User: Here is the target, an Agenet domain-containing protein from Pentapetalae, possibly just one domain of it: MGDSEEEWLKKGAEVEVSFEDEGFRGSWYTATVLRTVSKKNNKIFVEFHSLMADDRGSKPLREFVNVILVRPVPPRELSRTFKLSEEVDAFHNDGWWEGIVTAILQDSRYSVFFRSSREQIDFPDSDLRLHREWVHGIWVVVDRKSWLPMEFWGIFIGFSWRTISDDPCHRIFHCCVVYLDLHKDTLW
Here is the starting 65-residue minibinder: MKLINMTPEETKAFIDEQKEKIKGPPLEDQARIFLYLFVSTGQEEFFKAFIETFKEYYEEYLKNR

Predicted starting complex, target first:
């Protein structure tokens, strides 16, 4: 009952839609609401701006999507320069894909690395935006500097090492242990 | 370009090129990039680049306390 009355979910509103499919992880696609949320199944009917229903690209894709996969279009930042290691969305393959700035280039261009495809691609600033999360009705900017706090690196160092060859989670732990052991006397 | 299935030599060449692109402060952001690349690709050369850069960052951090 209540969700159908929110301004950003009304017919004609622009929204962004995510997909549960593995190949779409970390992406958002802009769409227009054609029918607001149904109380019966929590689905909303949308028309995508860039995704097409046919191979010729003549008809926009229209789908019923679960409202939990929908968010408002993020705020538009005014003329923004991006910084190294900043989390951004890049417009790529008809959608906004989350990545990280790996280089600042000439002419307002940037290198962006995508974890999902493990590619680095260059973009003009016009195809980038600051990465934001929609959390409990509020836009949140992810603070990249708090991702690996100094206390984390200092607390978990030990005097012993374990070999972990093929487990990516263990590689992260090994990085932490190596750094903490290297700096144990200076951090305490 | 794709950063998977690279030889150690190719990865080292990419790291050298990348260092020129990200040269200069801030060292924390440079280290963060290499750690991110290591976590995402599994290439040990990225981890070594992270350690070298983070060690330099931490030495500067201690001098400025």
């Amino acid at each position: 009952m209540g969700d159908s009355e929110e301004e950003w979910l009304k017919k004609g509103a622009e929204v962004e839609v995510s997909f549960e499919d593995e190949g779409f992880r970390g992406s958002w696609y802009t769409a227009t609401v054609l029918r607001t949320v149904s109380k019966k199944n929590n689905k909303i009917f949308v028309e995508f701006h860039s995704l097409m229903a046919d191979d010729r690209g003549s008809k926009p894709l229209r789908e019923f999507v679960n409202v939990i996969l929908v968010r408002p279009v993020p705020p538009r930042e005014l003329s923004r320069t991006f910084k190294l290691s900043e989390e951004v969305d890049a417009f790529h393959n008809d959608g906004w894909w989350e990545g990280i700035v790996t280089a600042i280039l000439q002419d307002s261009r940037y290198s962006v690395f995508f974890r999902s495809s493990r590619e680095q691609i260059d973009f003009p600033d016009s195809d980038l935006r600051l990465h934001r999360e929609w959390v409990h009705g509020i836009w949140v900017v992810v603070d990249r500097k708090s991702w690996l706090p100094m206390e984390f690196w200092g607390i978990f160092i030990g005097f012993s090492w374990r070999t972990i060859s093929d487990d990516p989670c263990h590689r992260i732990f090994h990085c932490c242990v190596v750094y903490l052991d290297l700096h144990k006397d200076t951090l305490w | 370009m794709k950063l998977i299935n690279m030889t150690p030599e190719e990865t080292k060449a990419f790291i050298d090129e990348q260092k020129e692109k990200i040269k200069g402060p801030p060292l924390e952001d440079q280290a963060r990039i290499f750690l991110y690349l290591f976590v995402s690709t599994g290439q040990e050369e990225f981890f070594k680049a992270f350690i070298e850069t983070f060690k330099e960052y931490y030495e500067e951090y201690l001098k400025n306390r």
How does it sit?

Advisor: Every structure and effect on binding here is a computational judgment from a predicted interface, not a measurement. The binder's opening loop pairs its backbone with target R118 and Q120, and helix 1 touches target T102 and A103. Helix 2 crosses the target's strands at S85, I100 and F113 and reaches W147, while helix 3 meets target M150 and W153. Throughout, positions up to 65 are the binder's, and higher numbers are the target's.

User: What does L3Y/F14W/R32K/F47W do?

Advisor: It ranks far below the starting design, which remains the incumbent. In that design L3 touches target F113, F14 touches Q120, and R32 hydrogen-bonds to the R144 backbone. The larger aromatics may crowd the fit, but the mutant has no reliable pose to show this.

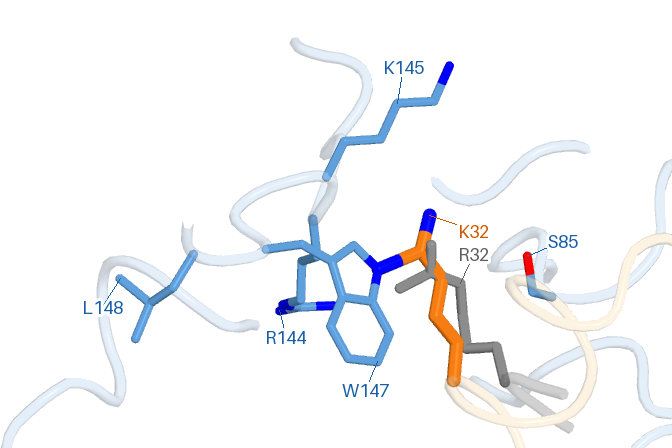
R32K beside target S85, R144 and W147, with the old side chain gray, the new one orange and target residues blue. Here and below, any dashes link polar atoms that lie close in one sampled model; only those that persist from model to model count as bonds in the text.

User: And L3A/F14Y/R32F/Y58H?

Advisor: This is predicted to be strongly deleterious, with an uncertain pose. Alanine offers target F113 less surface than L3, and phenylalanine cannot make R32's side-chain hydrogen bond. Either could contribute.

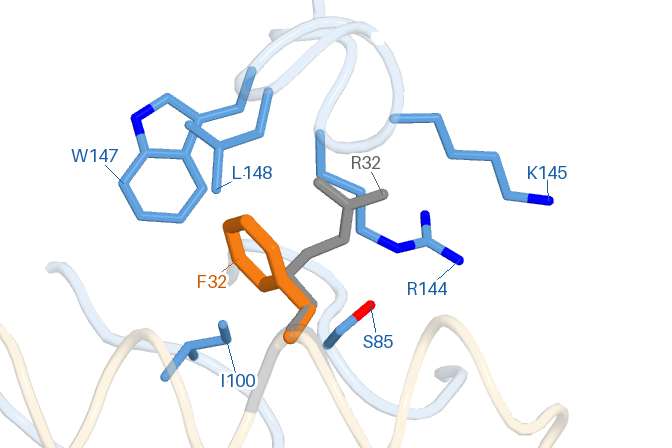
R32F, overlaid on the earlier pose, near target S85, R144 and K145.

User: How about K2R/R32K/L37I?

Advisor: It ranks higher and becomes the incumbent. R2 and I37 keep their predecessors' contacts with target E119 and F113. K32 moves its hydrogen bond from the R144 backbone to that of S85 and reaches I100, while binder T41 gains F113 and R118. Credit cannot be divided, but R32K alone seems unlikely to explain the first mutant's drop.

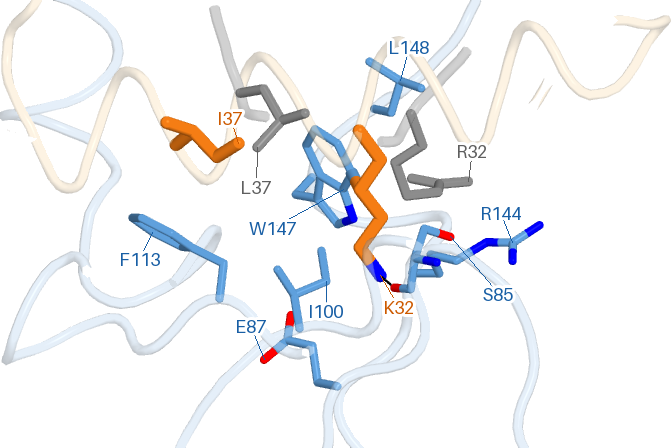
R32K and L37I with target S85, I100 and F113.

User: Next, A31Q/L35H/F47H/Y58R?

Advisor: The mutant scores far below the incumbent and has no dependable placement. In the incumbent, L35 lies against target W147, F47 against I172, F173 and C176, and Y58 against M150 and G154. More polar side chains may suit these greasy surfaces poorly.

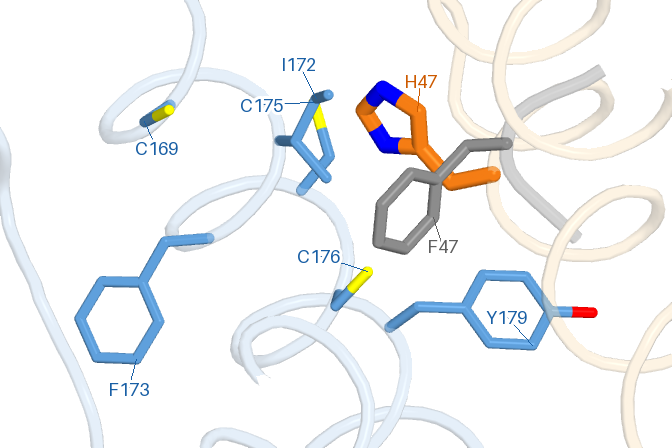
F47H near target I172, F173 and C176.

User: What about R2K/K32R/I37Y/S40A?

Advisor: It is predicted to be beneficial and takes over as incumbent. Positions 2 and 32 revert, with R32 now hydrogen-bonding to target S85. Where I37 touches only F113, Y37 also reaches T102 and hydrogen-bonds to Q120, as binder Q18 now does too. A40 keeps the backbone bond to R118 and adds contact with R115. Tyrosine plausibly suits this spot by offering a ring to F113 and a hydroxyl to Q120, though it is not tested alone.

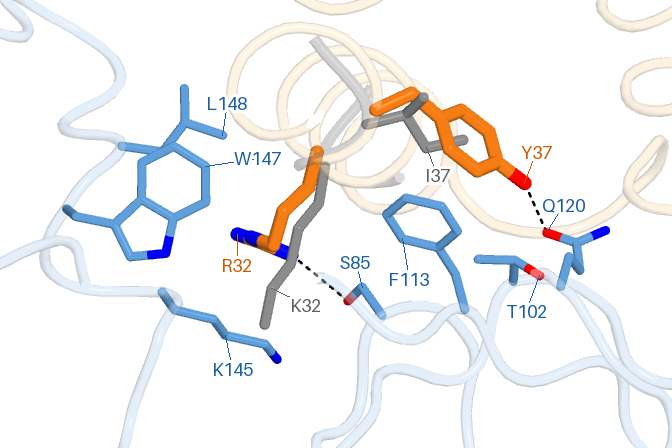
K32R and I37Y with target S85, T102, F113 and Q120.

User: Does Q18E/L35I/Y37H/F54M change things?

Advisor: It is expected to hurt badly, and its pose is unresolved. Q18 and Y37 both hydrogen-bond to target Q120 in the incumbent. Glutamate lacks glutamine's donor group and histidine is shorter than tyrosine, so that network may suffer.

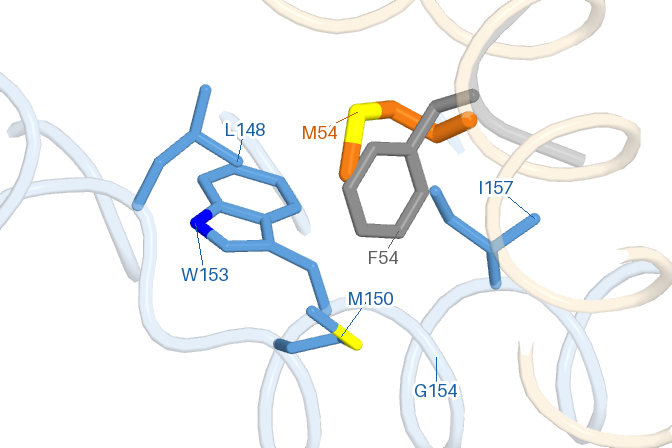
F54M, overlaid on the earlier pose, near target W153 and I157.

User: And K2L/I33Q/L35F?

Advisor: This ranks far lower, without a trustworthy pose. I33 nestles against target L84, S85 and T102, where a polar amide may be hard to bury. Phenylalanine might also crowd L35's place beside W147.

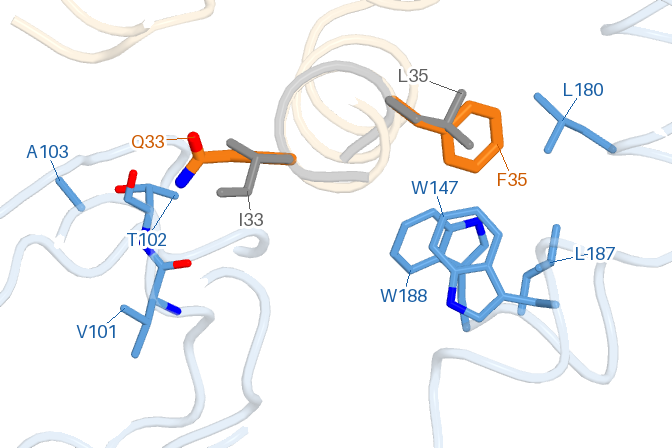
L35F and I33Q, overlaid on the earlier pose, near target T102 and W147.

User: How does I4A/F38H/K48D/F50V fare?

Advisor: It ranks much worse, and its placement is unclear. I4, F38 and F50 lean on target R118, F173 and W153, respectively. Each replacement offers less nonpolar surface, a possible cause, while K48D reverses a charge beside C169.

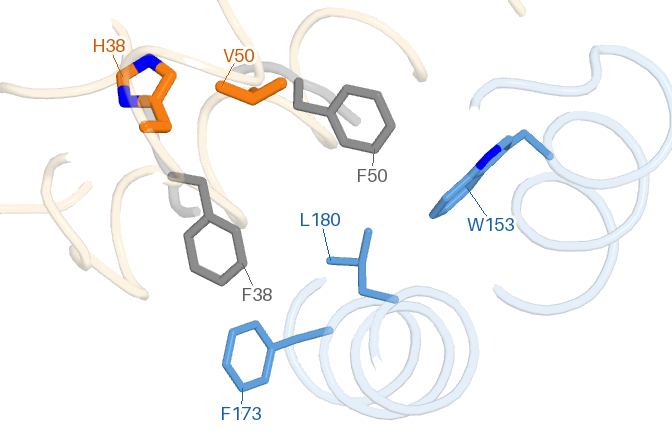
F38H and F50V, overlaid on the earlier pose, near target W153 and F173.

User: What of K2A/I22A/Y36H?

Advisor: The prediction is strongly deleterious, with no firm pose. The incumbent's I22 covers target L84 and A103, and Y36 covers I100 and W188. Smaller replacements could leave both patches exposed.

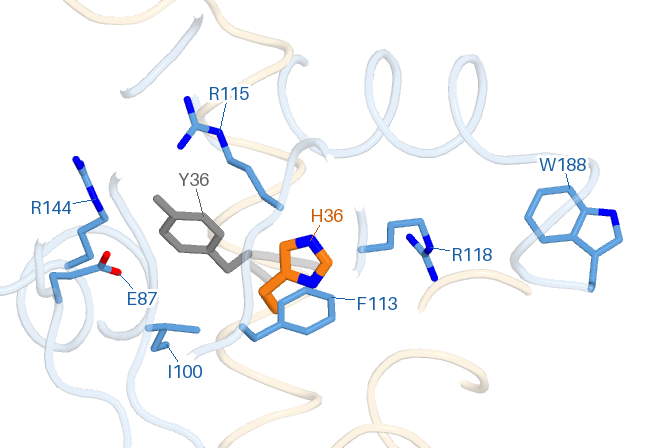
Y36H near target I100, F113 and W188.

User: And K21T/Y36Q/Y37N/Y58N?

Advisor: It scores far lower and cannot be placed with confidence. The tyrosines rest against target I100, F113 and G154, among others. Amides can hydrogen-bond but probably cannot replace a ring's broad nonpolar face.

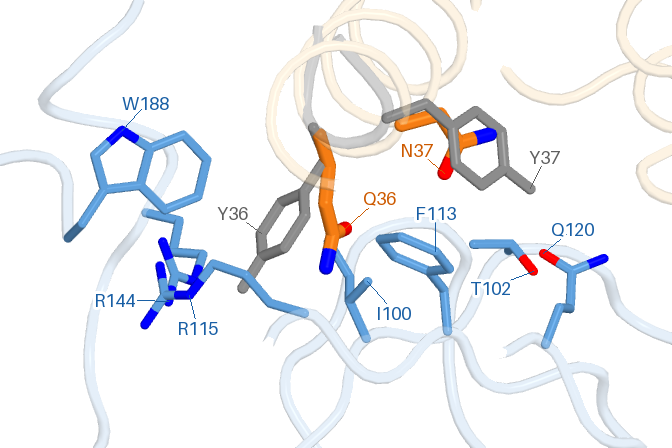
Y36Q and Y37N, overlaid on the earlier pose, near target I100, F113 and Q120.

User: What happens with M1I/I22V/Y36F?

Advisor: It is predicted to be neutral, so the incumbent stays. I1 keeps the bond to target Q120, which runs through the backbone, and V22 still reaches L84 and A103. F36 retains I100 but loses W188, while binder L35 gains W153. The hydroxyl at 36 appears dispensable.

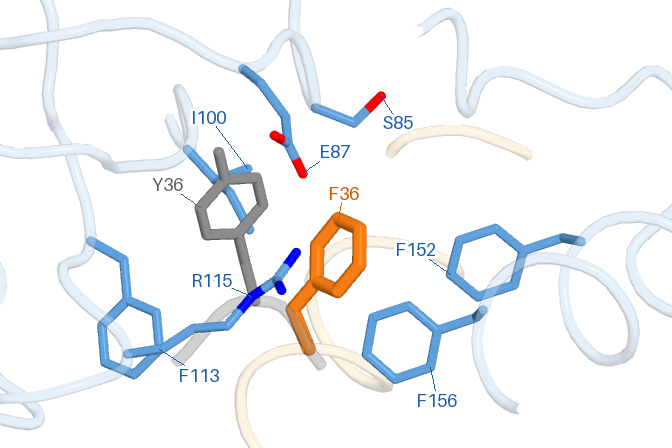
Y36F near target E87, I100 and F113.

User: How about K2E/D29Y/A40R/F54L?

Advisor: This ranks far worse, with no credible pose. K2E puts an acid beside target E119, and D29Y removes the carboxylate that hydrogen-bonds to S85. A40R brings a long cation near R115 and R118. Repulsion or crowding could be responsible.

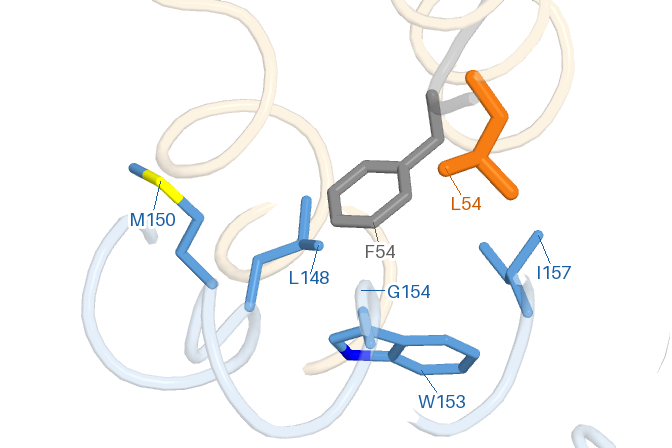
F54L, overlaid on the earlier pose, near target M150, W153 and I157.

User: And Y36M/Y37I/I51W/F54L?

Advisor: It scores below the incumbent. M36, W51 and L54 keep the old contacts, with M36 adding target W147 and L54 adding M150. I37 holds F113 but loses T102 and the Q120 hydrogen bond, and binder Q18 loses its Q120 bond too. This mirrors the gains seen with I37Y and strengthens the case for tyrosine.

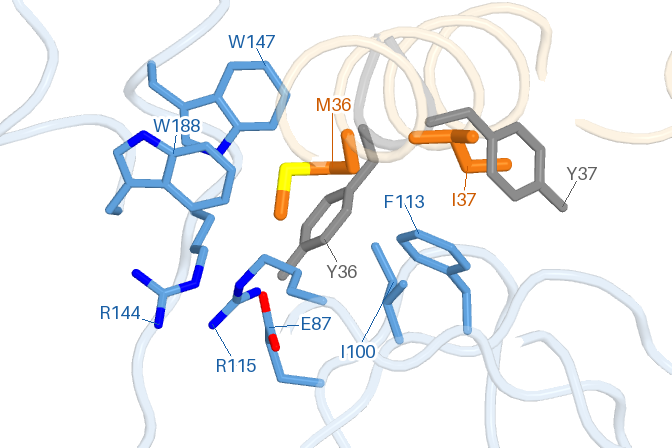
Y36M and Y37I with target I100, F113 and W147.

User: What about P25W/Y37H/V39I/Y58S?

Advisor: It is expected to hurt severely, and the pose is in doubt. Y37H again may weaken the link to target Q120. However, P25W could reshape a loop and Y58S removes the ring beside G154, so the cause remains open.

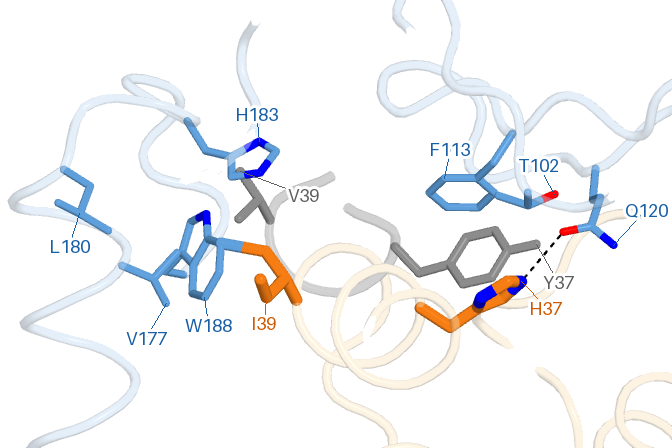
V39I and Y37H near target F113, Q120 and W188.

User: How does I33V/V39L/F47K/K55E do?

Advisor: It ranks better and becomes the incumbent, in a shifted pose. V33 keeps target L84 and T102 but releases S85. L39 reaches W153 as well as W188. K47 touches I157 instead of F47's patch around F173, and E55 loses K55's contact with W161. Binder L35 gains W153, and E28 and F50 gain M150. Closer nonpolar packing against this target helix may explain the gain, though no mutation is isolated.

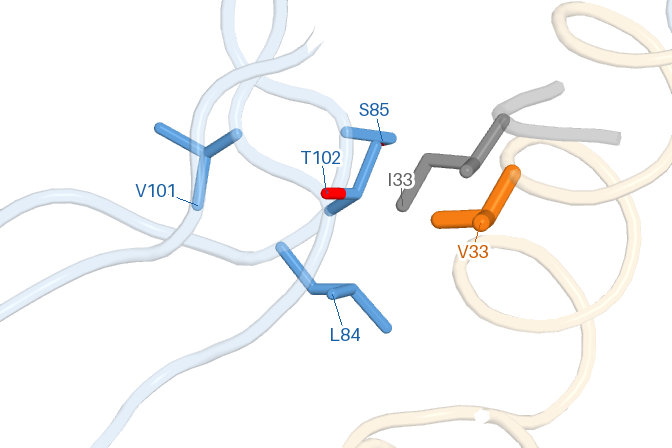
I33V with target L84, S85 and T102.

User: And I22M/Q43K/Y61W?

Advisor: The predicted effect is neutral, leaving the incumbent in place. M22 touches target L84 just as I22 does, and positions 43 and 61 make no lasting target contact before or after.

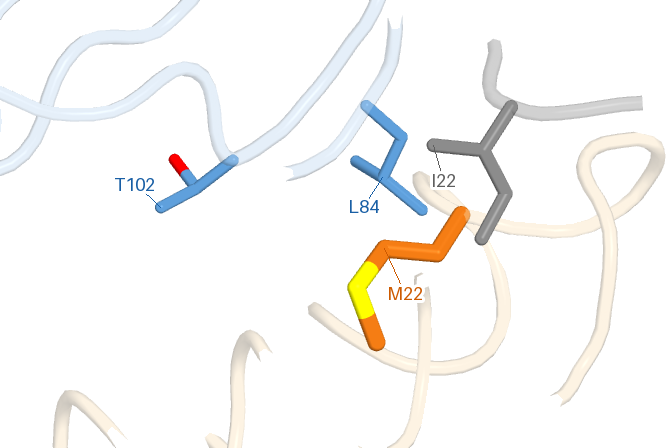
I22M beside target L84 and T102.

User: Which design comes out on top, and what does this target want?

Advisor: The best carries I33V/L37Y/V39L/S40A/F47K/K55E relative to the start and ranks far above it, with a confidently predicted interface: MKLINMTPEETKAFIDEQKEKIKGPPLEDQARVFLYYFLATGQEEFKKAFIETFEEYYEEYLKNR

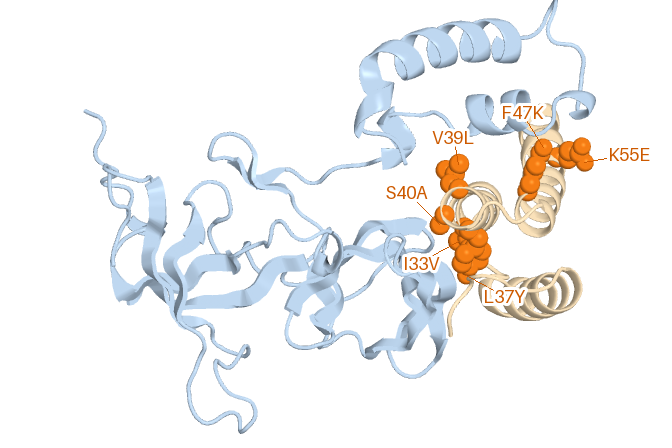
The final complex, target pale blue and binder pale orange, with side chains that differ from the start as orange spheres.

The predictions favor backbone pairing between the binder's opening loop and target R118 and Q120. They favor tyrosine at 37, covering F113 and T102 and joining Q18 in hydrogen-bonding to Q120. Aliphatic residues at 22 and 33 suit L84, and a ring at 36, with or without a hydroxyl, suits I100. Position 40 stays small beside F113, while D29 hydrogen-bonds to S85 and forms a salt bridge with K145.

On the target's helix, the favored design sets L35 and L39 against W153, and F50 and F54 around M150 and G154. The predictions argue against shrinking Y37, putting polar groups at 33, 35 or 36, or placing like charges together at 2 and 40, although the best design tolerates R32 near K145. These cautions are inferences, since every mutant combines several mutations.